# Designing a minibinder for a STAS/SEC14 domain-containing protein

The binder covers a largely hydrophobic surface on a STAS/SEC14 domain-containing protein from Adhaeribacter. This surface spans helices, strands and neighboring loops, with charged side chains among the nonpolar ones. The binder has 76 residues and three helices.

Target sequence: MIHTSTTHLVFEDEILQIEVNTSLSFLKLTWRQQPTSEHYRRGYRQAILLAIDHKIRHWITDSRLLSYLHMADQHWMYAKMRPLLKGGKLRKMAIVMQPETLMMTDRNPITENPTAENYNPASPLKKLFSLEFFLDLDSAQSWVLE

Starting binder: SDEDEEEDDDIFIAIIAHALLMFVSKPTKEDLKILKEYLKKLIKIYKKTKDKELKKYIKKLIKLAKKKIKILEKAQ

Structure prediction before any mutation:
């Protein structure tokens, strides 16, 4: 049998889906519709706990159905993620987003691979994890599993 | 320690990059307040960063944050 791993649906409701593949140390969070701040925070809290428990190294958030995101919610989410990012197992995080989210008026250096080789200094302590943005799920999956 | 501070700074830089990309509509007063706090912290990190490539990248983030602050203040 050439299929060696299975992705398991761990949680799903009408707002979000969380899938895990422990063999690949992989977690995928999919937003199925625009959440409220409460649903956003609750969903990430659950995914973060699963990522800690399963020692996740590769994370995808599919945000293509989000049309906005409050900075306060993002700040909260990253504060809760600190155990994964500081001393934890997380190495690659991919965010899949709508083309409209990537502004066209000034091709911003942010989208120039802030986690690429040119950005990631040689210092071992500065390579805690890589964050990258994608317009499609297949590209994100290929990158996190490299 | 300095090692812990650098790790926290790298994490913060990644957070800021993501937040600046996703913050495109429906801003609130709290979002503007946090963006201004991010700008202040980016400037502090910029001043203490010795790696030339990272310093250049942080400068670009500072420029983008200032641009978004301008846009949000006009929308108020």
């Amino acid at each position: 049998m050439i299929h060696t791993s299975t992705t398991h649906l761990v949680f799903e409701d009408e707002i979000l889906q969380i899938e895990v593949n422990t063999s690949l140390s992989f977690l995928k969070l999919t937003w199925r519709q625009q959440p409220t701040s409460e649903h956003y925070r609750r969903g990430y809290r659950q995914a973060i706990l699963l990522a800690i428990d399963h020692k996740i190294r590769h994370w995808i958030t599919d945000s293509r159905l989000l049309s906005y995101l409050h900075m306060a919610d993002q700040h909260w989410m990253y504060a809760k993620m600190r155990p994964l990012l500081k001393g934890g197992k997380l190495r690659k995080m991919a965010i899949v987003m709508q083309p409209e989210t990537l502004m066209m008026t000034d091709r911003n250096p942010i989208t120039e691979n802030p986690t690429a080789e040119n950005y990631n200094p040689a210092s071992p302590l500065k390579k805690l994890f890589s964050l990258e943005f994608f317009l499609d799920l297949d590209s994100a999956q290929s990158w996190v599993l490299e | 320690s300095d090692e812990d501070e650098e790790e926290d700074d790298d994490i913060f830089i990644a957070i800021i990059a993501h937040a600046l990309l996703m913050f495109v509509s429906k801003p609130t007063k709290e979002d503007l307040k946090i963006l201004k706090e991010y700008l202040k912290k980016l400037i502090k990190i910029y001043k203490k960063t010795k790696d030339k490539e990272l310093k250049k990248y942080i400068k670009k983030l500072i420029k983008l944050a200032k641009k978004k602050i301008k846009i949000l203040e006009k929308a108020q």

All structures and binding effects here are model predictions, so experiments might show something different. Mutations are always in the binder, and each mutant is built from and compared with the running best.

## Mutant 1

What do L20R, L35S, Y38W and L64P do?

Result: Predicted affinity falls sharply, and no reliable pose emerges. In the starting binder, Leu35 and Tyr38 rest against target Met71, Tyr38 hydrogen-bonds to target His75, and Leu64 meets target Ile110. Leu20 has no lasting contact. Serine removes hydrophobic bulk and proline may disrupt helix 3, but neither effect is isolated.

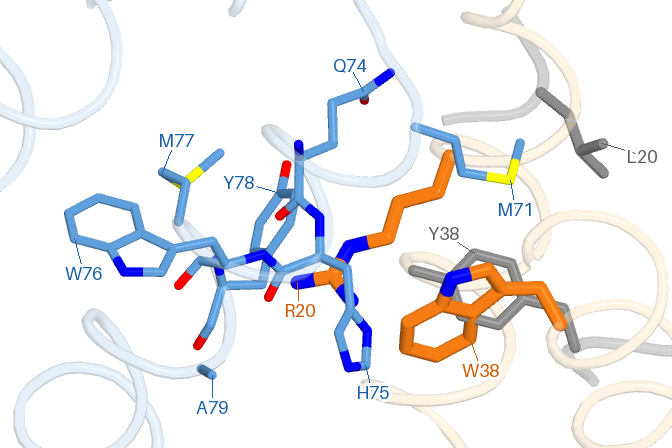
L20R and Y38W overlaid on the earlier pose near target Met71, His75 and Tyr78, with old side chains gray, new ones orange and target residues blue. In every panel, a dashed line is a polar contact in that particular model; the description keeps to bonds found in a majority of the models.

## Mutant 2

How does I15E, in helix 1, fare?

Result: It scores level with the running best, which stays. Ile15 lies against target Tyr78, whereas glutamate hydrogen-bonds to target Ser123 in a shifted pose. Binder Asp8 loses its salt bridges to target Arg82 and Lys86 while binder Asp9 gains one to Lys86, so gains may offset losses.

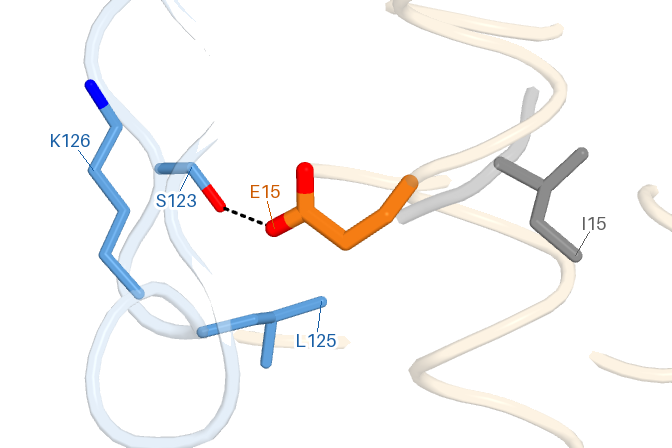
I15E near target Ser123, Leu125 and Lys126, with the old binder overlaid on the new pose.

## Mutant 3

What follows from V24H and D31L?

Result: The predicted effect is strongly negative, leaving no dependable pose. The binder's loop residue Val24 only grazes target Met103, but Asp31, in helix 2, hydrogen-bonds to the backbone of target Met71 and Ala72. Leucine cannot make those bonds, a plausible cause, though histidine may contribute.

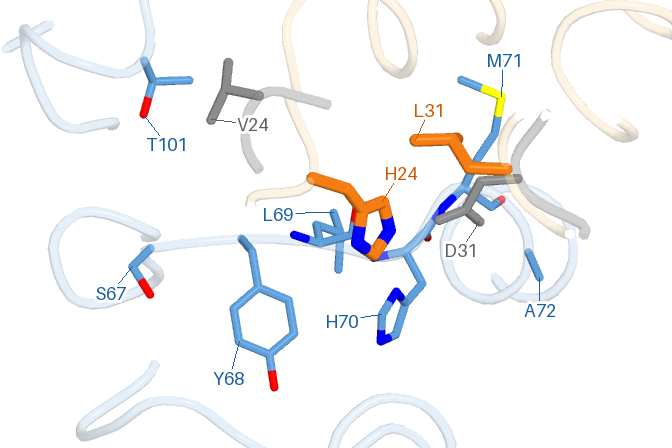
V24H and D31L overlaid on the earlier pose near target His70, Met71 and Ala72.

## Mutant 4

How do M22G and L64F compare?

Result: The pair underperforms in silico, and its placement is uncertain. The binder's loop residue Met22 nestles against target Leu69 and Met97, and glycine removes that side chain. Phenylalanine might also crowd target Ile110, where binder Leu64 sits.

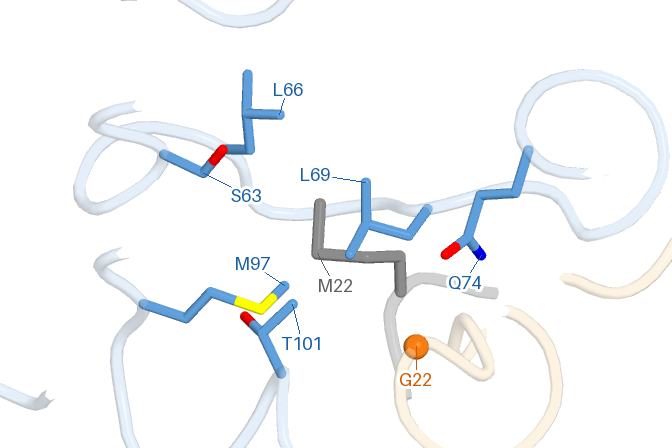
M22G near target Leu69, Met97 and Thr101.

## Mutant 5

What happens with I15L, D31Q, K60G and L61F?

Result: This mutant scores far below the running best, without a trustworthy pose. Binder Ile15 and Leu61 contact target Tyr78 and Ile110, respectively, while Lys60 has no steady partner. Glutamine lengthens and neutralizes the hydrogen-bonding side chain at 31, and glycine may loosen helix 3. Their effects cannot be separated.

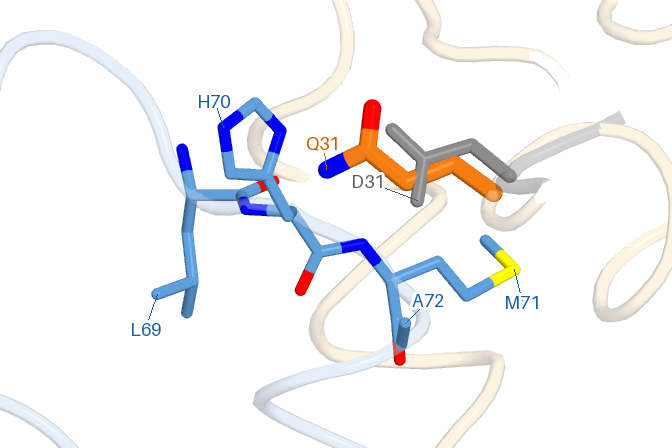
D31Q overlaid on the earlier pose near target His70, Met71 and Ala72.

## Mutant 6

What does V24N do in the loop?

Result: Predicted affinity holds steady, and the mutation is not kept. Valine brushes target Met103, and asparagine brushes target Ser67, Tyr68 and Leu69. Such marginal contact may explain why a polar replacement is tolerated.

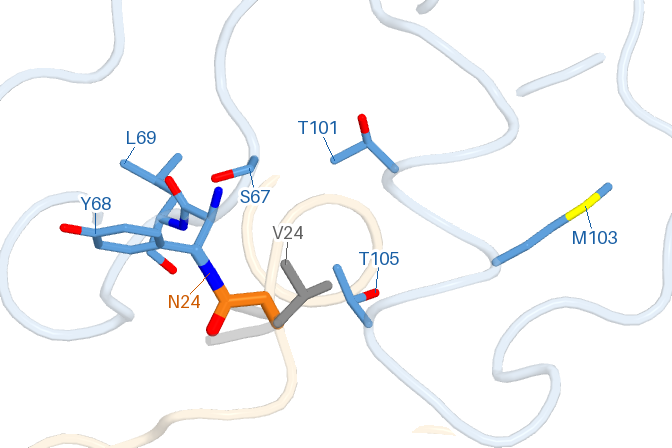
V24N near target Ser67, Tyr68, Leu69 and Met103.

## Mutant 7

How do F23M, E30N, Y57E and L61Y fare?

Result: They underperform badly in silico, with no reliable pose. Binder Phe23, Glu30 and Tyr57 make only glancing contacts, while Leu61 leans on target Ile110. Adding polarity at 57 and 61 might disturb helix 3, but the contacts do not identify a cause.

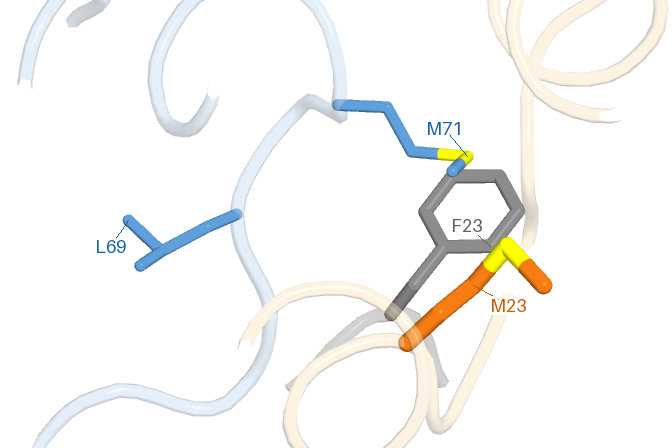
F23M near target Leu69 and Met71.

## Mutant 8

What comes of L54Q, in helix 3?

Result: The predicted effect is neutral, so the running best stands. Leucine has no lasting target contact, whereas glutamine reaches target Pro124. Binder Ile13, Ala14 and Tyr57 also gain contacts along that loop, yet the extra contact brings no evident benefit.

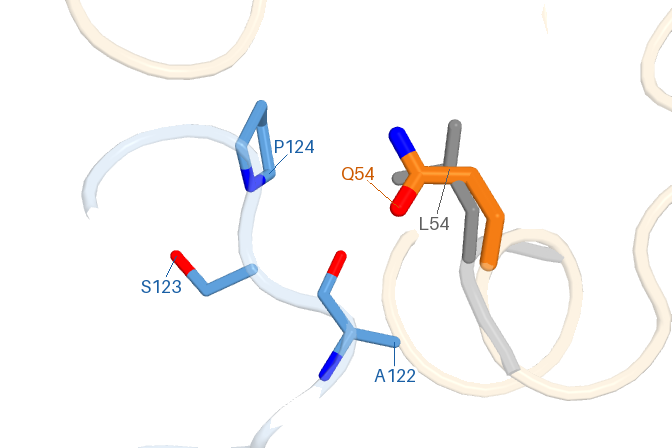
L54Q near target Ala122, Ser123 and Pro124, with the old binder overlaid on the new pose.

## Mutant 9

What does F23M do alone?

Result: It scores about the same as the running best and is set aside. Like phenylalanine, methionine skims target Leu69, and it also brushes target Met104 and Thr105. Mutant 7's decline therefore probably involves its other mutations.

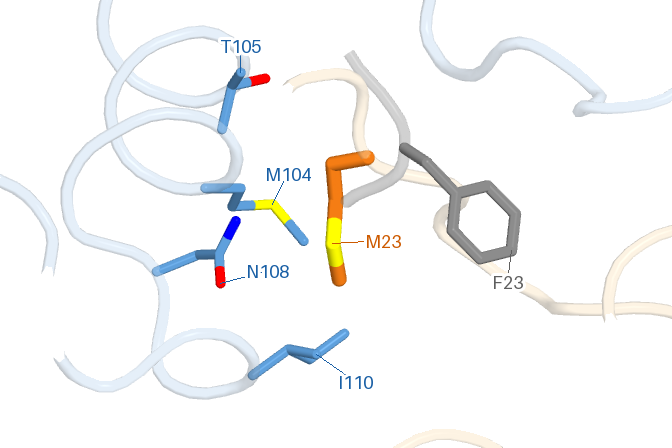
F23M near target Met104 and Thr105, with the old binder overlaid on the new pose.

## Mutant 10

What do A17R and L21Y do in helix 1?

Result: Predicted affinity rises, making this the running best. Ala17 has no steady contact, but arginine forms a salt bridge with target Glu132 and a hydrogen bond to the backbone of target Leu131. Tyrosine at 21 keeps leucine's contact with target Phe133 and loses that with Thr111. Arginine's reach and charge offer a plausible explanation, though it is not tested alone.

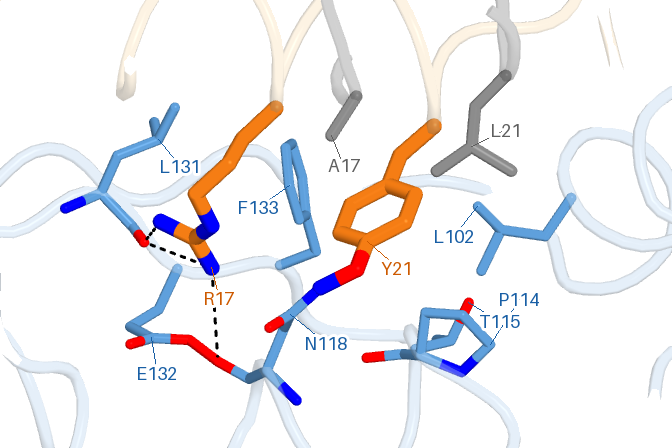
A17R and L21Y near target Leu131, Glu132 and Phe133.

## Mutant 11

How do R17Q and M22G compare?

Result: They score below the running best. Glutamine touches target Phe133 but loses arginine's salt bridge and hydrogen bond. Glycine gives up methionine's snug contact with target Leu69 and Met97. The pose shifts, and binder Asp31 parts from target His70. Either mutation could be responsible.

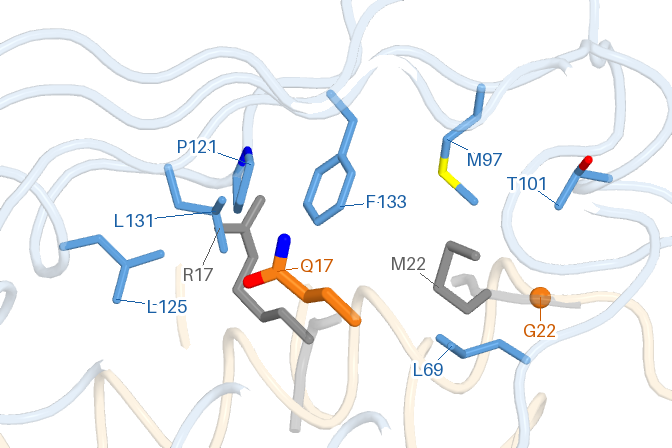
R17Q and M22G near target Leu69, Met97, Leu131 and Phe133.

## Mutant 12

What follows from D10L, Y21K, D31T and Y38Q?

Result: Predicted affinity falls steeply, and no dependable pose remains. Binder Asp10 contacts target Leu125, and Tyr21 contacts target Phe133, a nonpolar neighbor that may suit lysine poorly. The mutations at 31 and 38 also replace hydrogen-bond partners of target His70 and His75, so several causes are possible.

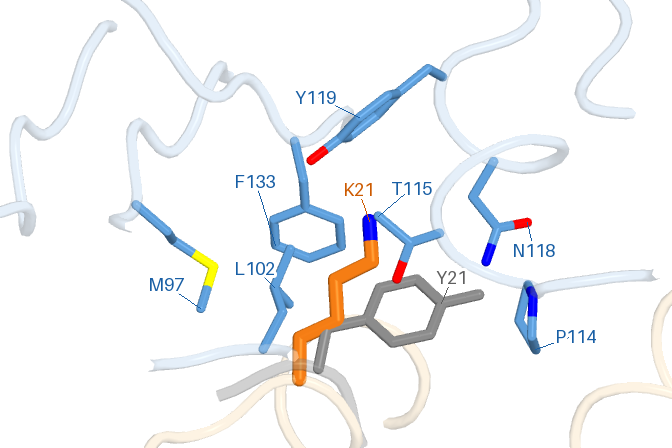
Y21K overlaid on the earlier pose near target Met97, Leu102 and Phe133.

## Mutant 13

How does L72W, in helix 3, fare?

Result: It outperforms the running best by a wide margin in silico and replaces it. Leucine makes no lasting target contact, whereas tryptophan reaches target Met71. Its broad ring probably extends the hydrophobic cover that binder helix 2 gives this methionine. Binder Glu7 also gains contact with target Leu128.

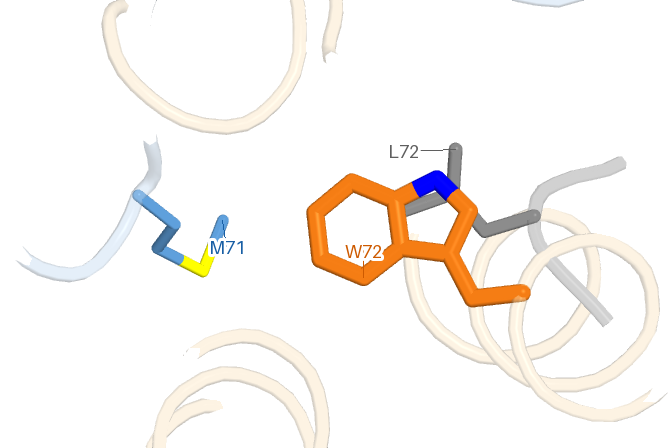
L72W beside target Met71.

## Mutant 14

What does I34E do in helix 2?

Result: The predicted effect is strongly negative. Ile34 sits against target Met71, Ala72 and His75. Glutamate keeps the first two contacts and hydrogen-bonds to the Ala72 backbone, but loses His75 as the pose shifts. Placing a charge against this largely nonpolar patch likely costs more than the bond returns.

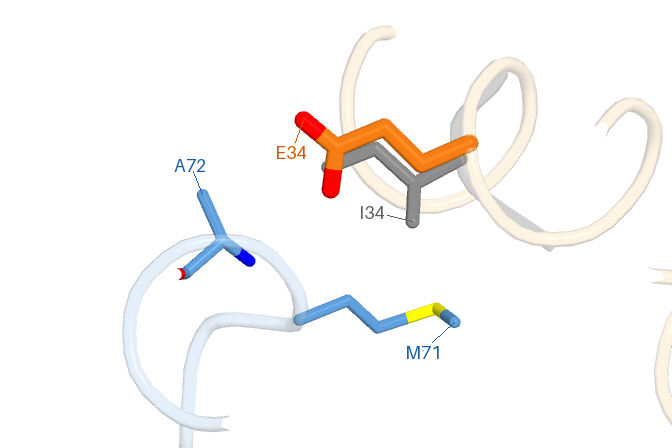
I34E near target Met71 and Ala72, with the old binder overlaid on the new pose.

## Mutant 15

What happens with Y21L, F23P, L54A and K68L?

Result: This mutant scores above the running best and takes its place. Leucine at 21 keeps only target Phe133 from tyrosine's wider contacts, and alanine at 54 retains target Leu125.

In the preceding best, Phe23 lies along target Ser67, Tyr68, Thr101 and Met104, with a backbone hydrogen bond to Leu69. Proline instead meets target Arg107. So does leucine at 68, where lysine only grazes target Thr105. A stiffer loop and packing along the arginine's side chain may help, but no mutation earns individual credit.

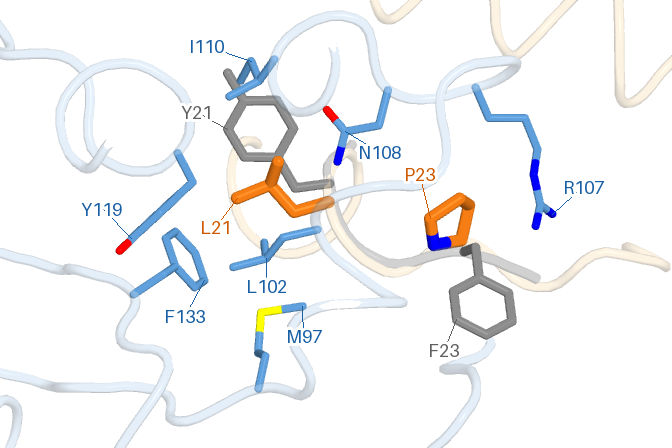
Y21L and F23P near target Leu102, Arg107 and Phe133.

## Mutant 16

What does D31E do in helix 2?

Result: Predicted affinity falls sharply, with no reliable pose. Asp31 hydrogen-bonds to target His70 and to the backbone of target Met71 and Ala72, at the start of a helix. Glutamate keeps the charge but adds a carbon, suggesting that this site needs aspartate's exact reach.

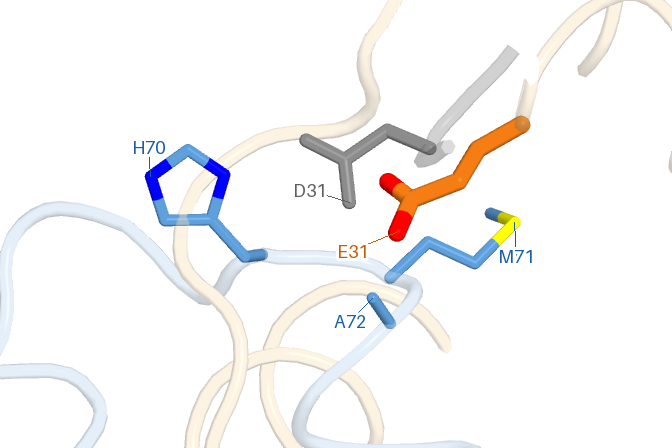
D31E overlaid on the earlier pose near target His70, Met71 and Ala72.

## Mutant 17

How do I34F and K67N fare?

Result: They score far below the running best. Phenylalanine retains isoleucine's contacts with target Met71, Ala72 and His75, while asparagine loses lysine's faint contacts with target Pro109 and Glu112. Hydrogen bonds from binder His18 to target Gln74 and from binder Asp31 to target Ala72 disappear. The larger ring may displace its neighbors, although K67N could contribute.

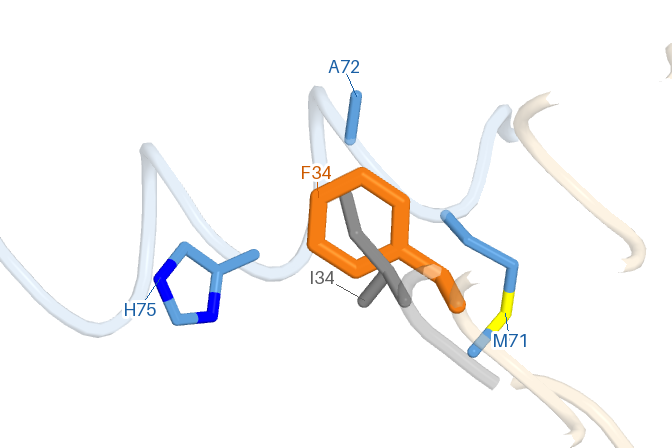
I34F near target Met71, Ala72 and His75.

## What this target wants

Mutant 15 is the overall best, scoring far above the start with a confidently predicted interface. It carries A17R, F23P, L54A, K68L and L72W, with position 21 back to leucine.

Final binder: SDEDEEEDDDIFIAIIRHALLMPVSKPTKEDLKILKEYLKKLIKIYKKTKDKEAKKYIKKLIKLAKKLIKIWEKAQ

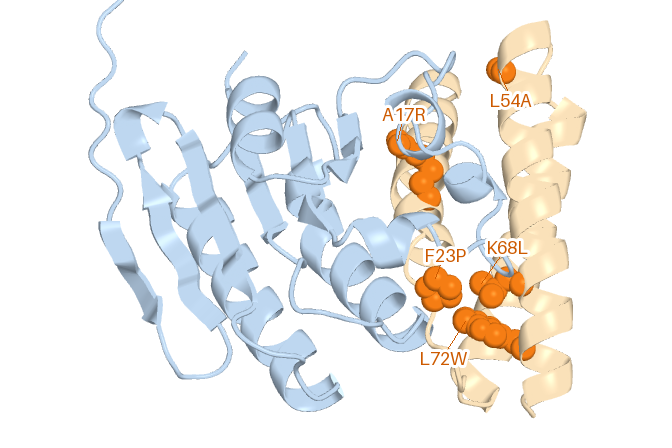
The final complex, with the target pale blue, the binder pale orange and side chains that differ from the start as orange spheres.

The predictions favor hydrophobic cover around target Met71, supplied by binder Ile34, Leu35, Tyr38 and Trp72, with a short acidic Asp31 bonding to the adjacent backbone. Single mutations give the clearest support for aspartate at 31, isoleucine over glutamate at 34, and tryptophan at 72.

Grouped mutations suggest keeping binder Arg17 opposite target Glu132, Met22 against target Leu69 and Met97, and nonpolar residues at 23 and 68 beside target Arg107. Binder His18, bonding to target Gln74 and Tyr78, and Asp8, pairing with target Arg82 and Lys86, also support the modelled interface but are never mutated.

The predictions disfavor lengthening binder Asp31 or putting an acid at 34. Less certainly, they argue against an aromatic ring at 34 or glycine at 22.